Variants of a minibinder against Immunity protein 51

Our target is Immunity protein 51 of a polymorphic toxin system, from Bacillota.

Here is its sequence: MKKVKIYLDYHCFPVWIYNENGELINNDLPKELMEDKEVDNVFVEIQNFYDGLFIDNSIEFKYNGFKSDLDRQRFLKMIEEAINLIKSKLDDSYIIEQKIDI

And here is the starting minibinder: MIRLRLDDDGSWKVHKIFGKTIVEVLVIPEEPKVSEEYGKKLVGAYQILSEKYEEYKNDSEAFDKLVKEIFHGVLGDGIEVILSVSKKRKR

Predicted starting complex, target first:
């Protein structure tokens, strides 16, 4: 079965598609959901939030982190809700995994 | 920057973004390896490949062979090495 992995990397959409051989084939939504604006917007929001945790200017690149633990918990809930949404729209031809360590 | 991840099944993924291209190496050891030392070897192998990326990026067969030679050279024979080259989402 193909895999949909949810994980965060700076300036990357947080959805990663792997084939049955473990090869990364796309950093985007699964083909079945490419035109689903609801799913797209939720994961773009996650990407934007995550990217905002960094300082990236001409002098330095640095993970600055969350302003508070409350913001961290809000972000984790945002991710959990996004994963539940994508699960509700995909059939069992995909394994959905998350690797969030934040 | 080189990103290293250990999956629950004991496999390691190491990737870097080269402009819009994601170059990821999946390493599957015959026996799970979770030590900091092993992680450093994976990053070291990837650094060697990253220095060669520009030379090989347009010859996918040669690049695949090079990557496998590098990772087996650093980590030995008890691993499976899978190279993936894909694109970031543009938006």
């Amino acid at each position: 079965m193909k895999k949909v992995k949810i994980y965060l990397d700076y300036h990357c959409f947080p959805v990663w598609i792997y084939n049955e051989n473990g090869e990364l084939i796309n950093n985007d939504l699964p083909k079945e959901l490419m035109e689903d604006k609801e799913v797209d917007n939720v994961f773009v929001e996650i990407q934007n939030f995550y990217d905002g945790l960094f300082i990236d200017n001409s002098i330095e690149f640095k993970y600055n982190g969350f302003k508070s633990d409350l913001d961290r918990q809000r972000f984790l809930k945002m991710i959990e809700e996004a994963i539940n949404l994508i699960k509700s729209k995909l059939d069992d031809s995909y394994i959905i995994e998350q690797k969030i360590d934040i | 920057m080189i990103r290293l991840r250990l999956d629950d099944d004991g496999s390691w993924k190491v990737h870097k973004i080269f402009g819009k291209t994601i170059v990821e190496v999946l390493v599957i050891p015959e026996e799970p390896k979770v030590s900091e030392e092993y992680g450093k070897k994976l990053v070291g192998a990837y650094q060697i490949l990253s220095e060669k990326y520009e030379e090989y990026k347009n010859d996918s067969e040669a690049f695949d062979k090079l990557v496998k030679e590098i990772f087996h050279g650093v980590l030995g024979d008890g691993i499976e090495v899978i190279l993936s080259v894909s694109k970031k989402r543009k938006r």

Every structure here is a model, and every effect on binding is a computed estimate that no experiment has tested.

We begin with three binder mutations, Leu6→Val, Ile17→Leu and Glu24→Asp. In the starting design, our reference, Leu6 makes a backbone hydrogen bond to target Lys99, and Ile17 rests on target Cys12. Glu24 hydrogen-bonds to target Tyr18 and lies against target Leu24. In the prediction, this trio seems to hurt binding badly, so the reference stands. No reliable bound arrangement emerges. The shorter aspartate may fall short of the tyrosine, but we can't separate the three mutations.

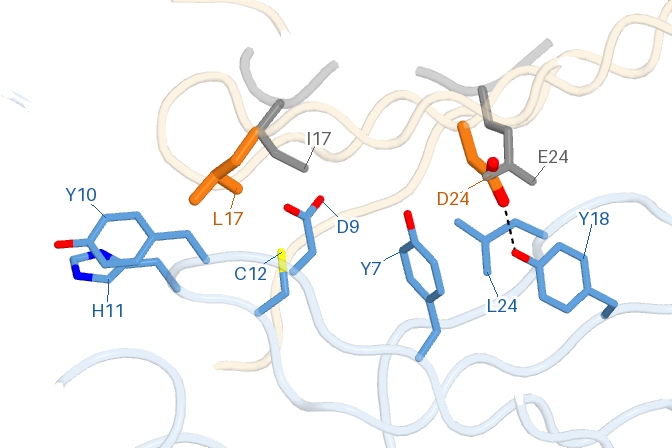
Glu24→Asp and Ile17→Leu near target Cys12, Tyr18 and Leu24, with old side chains gray, new ones orange and target residues blue. Here and below, any dashes link polar atoms that lie close in one sampled model; the text counts only contacts that most of the models share.

The next step is Lys13→Ile, on the binder's second strand. The lysine leans on target Tyr18, close to the positive charge of target Lys5. What happens to predicted binding is that it goes up sharply, and this becomes the reference. The isoleucine makes no lasting contact, while binder Asp8 gains a salt bridge to target Lys99. The benefit probably comes from removing a repulsion.

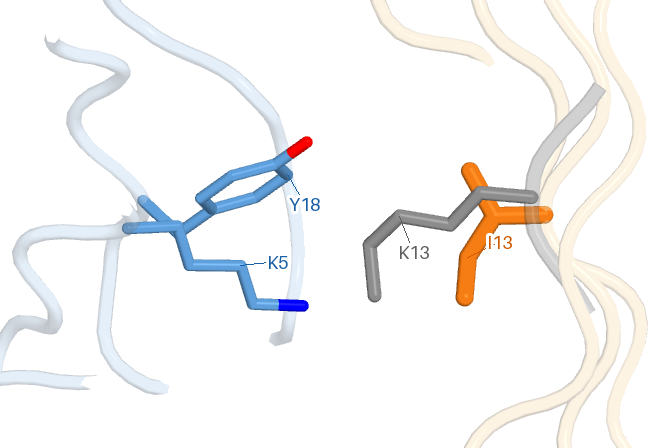
Lys13→Ile beside target Lys5 and Tyr18.

Now take Lys88→Glu and Arg91→Glu, in the binder's tail. Lys88 hydrogen-bonds to the backbone of target His11 and touches target Cys12, while Arg91 has no regular partner. The modeled hold on the target is far looser, and we keep neither mutation. The binder can't be placed with confidence. Plausibly, an acidic tail is unwelcome near target Asp28 and Asp40, which pair with binder Arg89.

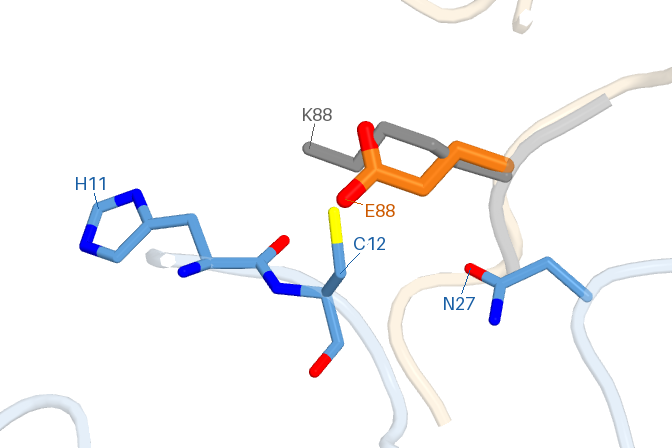
Lys88→Glu, overlaid on the reference pose, with target His11, Cys12 and Asn27.

On the binder's fourth strand we have Ser84→Ile. The serine sits against target Glu23 and Leu24, hydrogen-bonding to the leucine's backbone. As a consequence of this mutation, predicted binding worsens greatly, so the serine stays. There is no dependable complex to inspect, but isoleucine lacks the hydroxyl for that bond and may be too bulky.

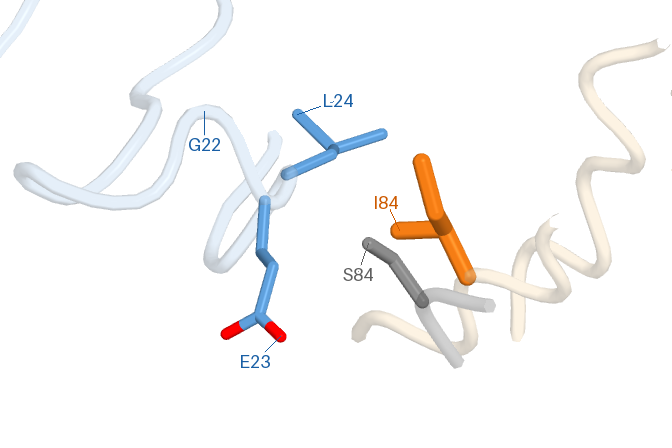
Ser84→Ile next to target Gly22, Glu23 and Leu24.

Next come Asp8→Ala, His15→Trp and Lys88→Gln. Asp8 pairs with target Lys99, His15 touches target Tyr7 and hydrogen-bonds to target Asp9, and Lys88 meets target His11 and Cys12. The combination seems to do computed binding a great deal of harm, and we set it aside. The variant finds no convincing position. Three polar interactions are at stake together, and losing any of them could matter.

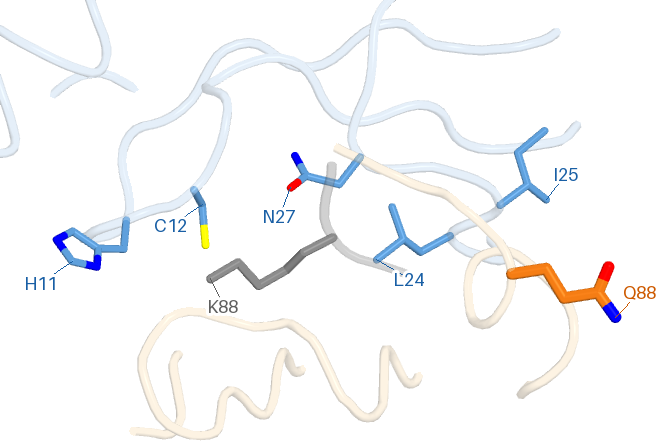
Lys88→Gln, overlaid on the reference pose, near target His11, Cys12 and Asn27.

Consider Ile82→Tyr, on the fourth strand, where the isoleucine only grazes target Asn21 and Glu23. What happens to binding? It is predicted to drop steeply, and the reference is unchanged. The model offers no trustworthy pose, and such light contacts don't explain so large a loss.

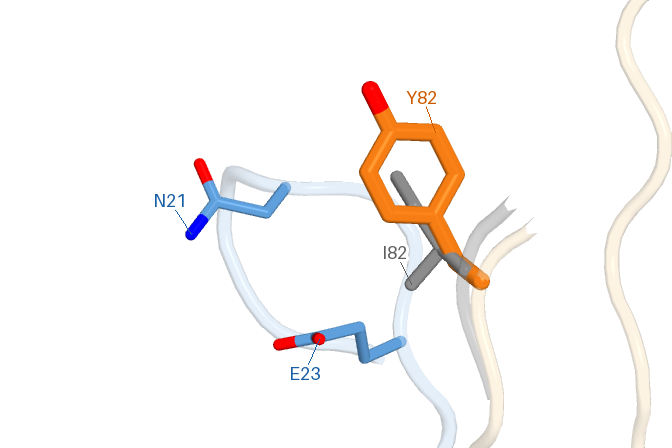
Ile82→Tyr with target Asn21 and Glu23.

The following step pairs that same Ile82→Tyr with Ser86→Tyr, whose serine lies against target Leu24. The expected hold is much looser than the reference's, so both are dropped. Again the binder's position is uncertain. Since Ile82→Tyr does this alone, we learn little about tyrosine at position 86.

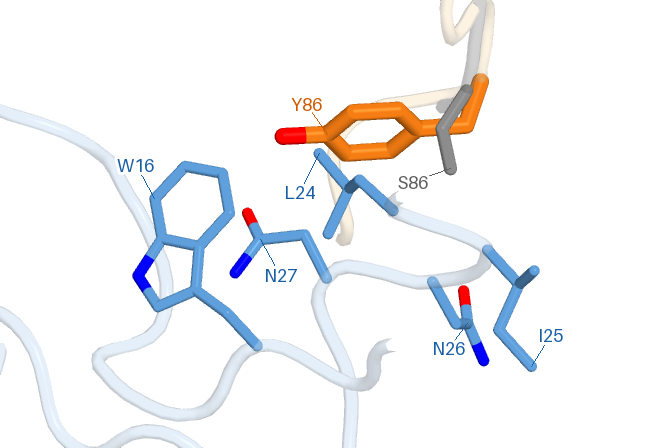
Ser86→Tyr among target Trp16, Leu24, Ile25, Asn26 and Asn27.

Now we have Arg5→Glu, Lys40→Ala and Ser86→Ile. Arg5, on the first strand, hydrogen-bonds to target Tyr7 and sits near target Lys5. Lys40, on the helix, has no stable target contact, and Ser86 touches target Leu24. With these three, predicted binding improves greatly, and all enter the reference.

Binder Glu5 forms a salt bridge with target Lys5, and binder Ile86 stretches along target residues Leu24 to Asn27. Elsewhere in the binder, Arg3 hydrogen-bonds to target Tyr7, His15 reaches target Trp16, and Asp7 trades target Lys5 for Lys99, though some packing on target Glu23 and Cys12 is lost. Turning repulsion into attraction is a likely contributor, but no variant isolates it.

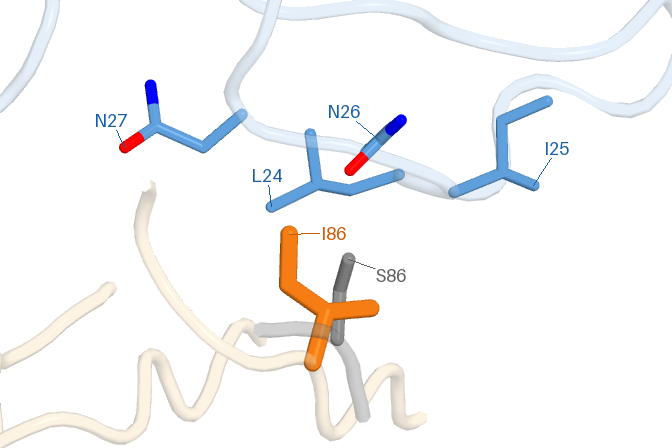
Ser86→Ile alongside target Leu24, Ile25, Asn26 and Asn27.

We turn to Ile22→Asp, Glu24→Met and Ser84→His. Ile22, on the third strand, nestles against target Trp16 and Asn27. Glu24 hydrogen-bonds to target Tyr18, and Ser84 to the backbone of target Leu24. This set seems to weaken modeled binding severely, and none of it is kept. Without a credible complex, we can only suspect the cost of pressing a charge against tryptophan and disturbing two hydrogen bonds.

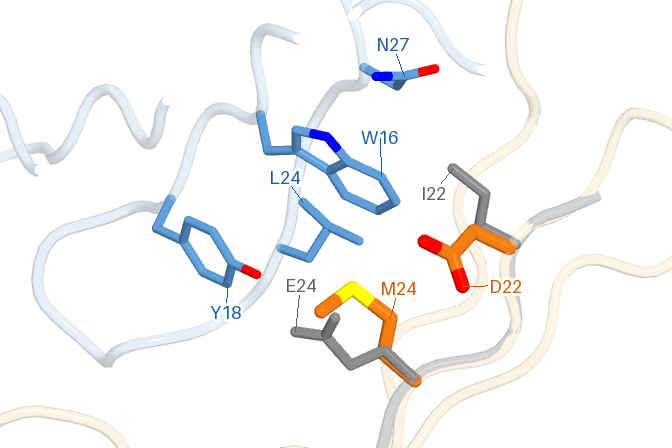
Glu24→Met and Ile22→Asp, overlaid on the reference pose, with target Trp16, Tyr18, Leu24 and Asn27.

Another step combines Asp7→Tyr, Asp8→Ile and Lys88→Ser. Both aspartates pair with target Lys99 while lying near the like charge of target Glu97, and Asp7 also pairs with target Lys3. Lys88 hydrogen-bonds to the backbone of target His11. What computed binding does here is fall a long way, leaving the reference in place. Binder Tyr7 and Ile8 find no steady partners, and Ser88 merely brushes target His11, Cys12 and Asn27. The likely trouble is that polar links vanish with nothing to replace them.

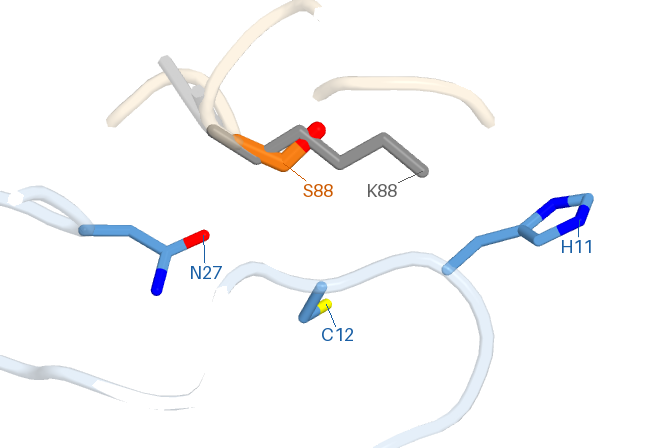
Lys88→Ser facing target His11, Cys12 and Asn27.

Then come Gly39→Ala, Tyr56→Phe and Ile86→Ala. The first two are helix positions without persistent target contacts, while Ile86 covers target Leu24 through Asn27. The predicted grip is far looser, so we stay with the reference. Ala86 reaches only target Leu24 and Ile25, and binder Leu26 comes off target Gly22. Lost packing may contribute, although the helix mutations could also disturb the binder's own fold.

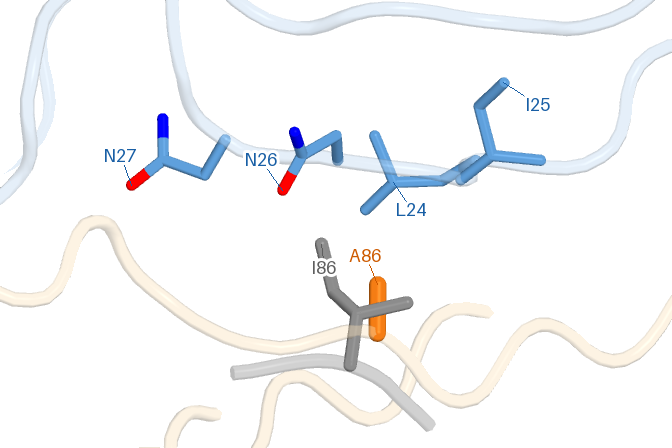
Ile86→Ala opposite target Leu24, Ile25, Asn26 and Asn27.

Look now at Asp8→Tyr with Arg89→Thr. Asp8 pairs with target Lys99. Arg89 lies on target Phe13, forms salt bridges with target Asp28 and Asp40, and bonds backbone to backbone with target Asn27. For this pair, the modeled consequence is that binding worsens, and neither is retained. Tyr8 just skims target Glu97 and Lys99, and Thr89 has only a hydrogen bond to target Asp28. Binder Arg3 gains a bond to the backbone of target Leu8, while binder His15 leaves target Trp16. Threonine presumably lacks the reach and charge to span both aspartates, though the bridge lost at position 8 may count too.

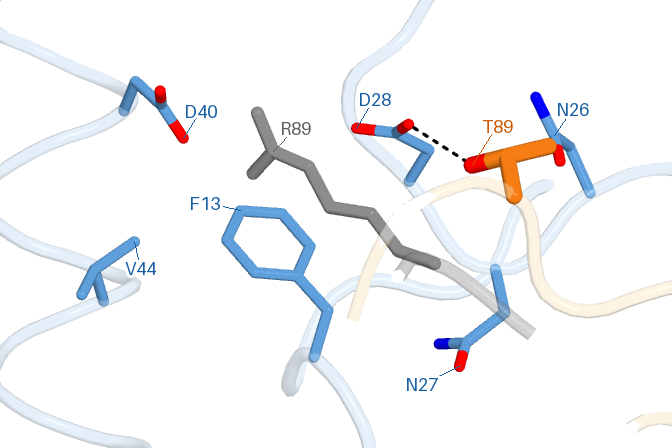
Arg89→Thr near target Phe13, Asn27, Asp28 and Asp40.

Here is His15→Arg on its own. The histidine rests against target Tyr7 and Trp16 and hydrogen-bonds to target Asp9. The mutation seems to hurt predicted binding, so histidine remains. Arginine keeps both aromatic contacts, but bonds to target Tyr18 instead and approaches target Lys5. Losing the aspartate and putting a positive charge beside that lysine probably outweigh the new bond.

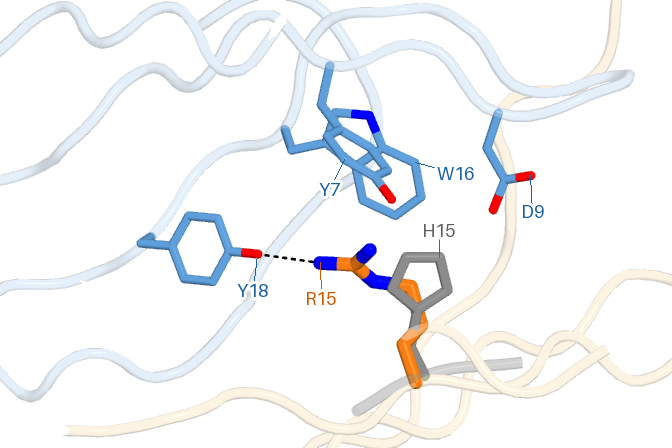
His15→Arg with target Tyr7, Asp9, Trp16 and Tyr18.

We move to Ile13→Val, His15→Ser and Glu24→Lys. Ile13 scarcely meets target Lys5, His15 has the partners we just saw, and Glu24 engages target Tyr18 and Leu24. What happens is that expected binding goes down sharply, and the reference stands. Val13 and Ser15 make no consistent contact, and Lys24 keeps only target Leu24. Binder Met1 picks up target Phe61, but binder Glu5 loses target Lys5 and binder Leu26 loses target Gly22. The hydrogen bonds missing from the middle of the sheet are a plausible cause.

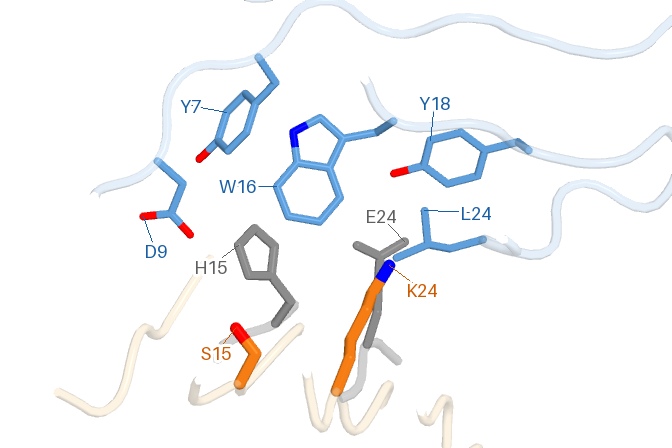
Glu24→Lys and His15→Ser across from target Tyr7, Asp9, Trp16, Tyr18 and Leu24.

Now take Leu26→Asn, on the third strand, where the leucine lies over target Gly22. The computed hold becomes much looser, and we keep the leucine. No well-defined complex appears. Glycine leaves its backbone exposed, and leucine may cover that patch better than a polar amide can.

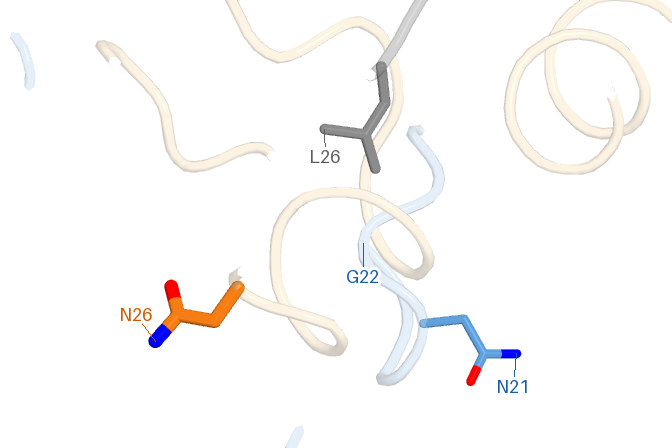
Leu26→Asn, overlaid on the reference pose, by target Asn21 and Gly22.

Next are Asp7→Asn and Ile86→Ser. Asp7 pairs with target Lys3 and Lys99 but sits near target Glu97, and Ile86 runs along target Leu24 through Asn27. With these two, predicted binding improves, and both enter the reference. Asn7 hydrogen-bonds to target Lys99, while the restored Ser86 touches target Leu24 and bonds to its backbone. Binder Ser84 and Lys88 regain target Glu23 and Cys12, respectively. The neutral amide may ease a repulsion, and serine offers a hydrogen bond that neither isoleucine nor alanine can, but we can't divide the credit.

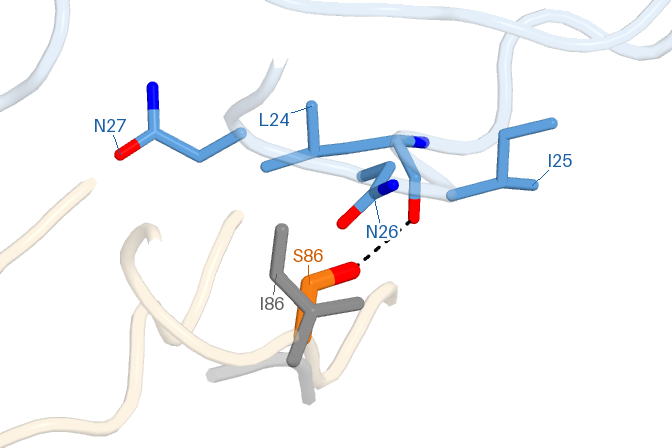
Ile86→Ser beside target Leu24, Ile25, Asn26 and Asn27.

That variant ranks best overall, with a confidently modeled interface and far better predicted binding than the start. It differs from the start by Arg5→Glu, Asp7→Asn, Lys13→Ile and Lys40→Ala.

Here is its sequence: MIRLELNDDGSWIVHKIFGKTIVEVLVIPEEPKVSEEYGAKLVGAYQILSEKYEEYKNDSEAFDKLVKEIFHGVLGDGIEVILSVSKKRKR

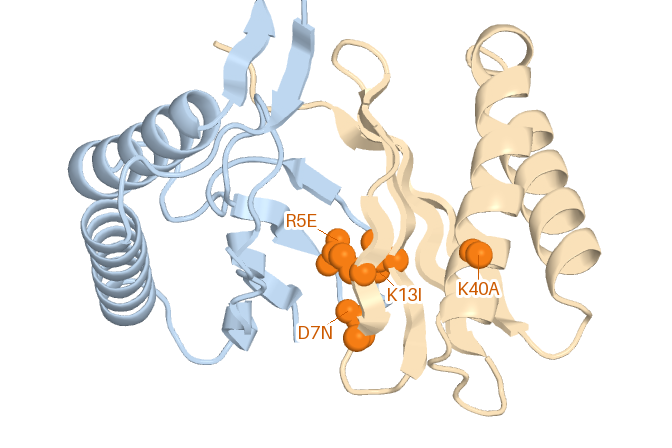
The whole final complex, with the target pale blue, the binder pale orange and side chains that differ from the start as orange spheres.

So what does this target want? Around target Lys5 and Lys99, the predictions favor acidic or neutral binder residues: a glutamate at 5 that pairs with both lysines, a hydrogen-bonding asparagine at 7, and an uncharged side chain at 13. Positive charge is favored where the target is acidic, with binder Arg3 facing target Asp9 and binder Arg89 facing target Asp28 and Asp40. Beside it, binder Lys88 reaches the backbone of target His11.

Across the binder's sheet, the predictions favor His15 and Glu24 for hydrogen bonds to target Asp9 and Tyr18, surrounded by the binder's nonpolar Ile17, Ile22 and Leu26. Small serines at 84 and 86 suit the backbone of target Leu24.

The clearest things to avoid come from single mutations in the binder: lysine at 13, arginine at 15, asparagine at 26, tyrosine at 82 and isoleucine at 84. The other preferences, including avoiding an acidic tail, rest on grouped mutations or modeled contacts alone, so we should hold them more loosely.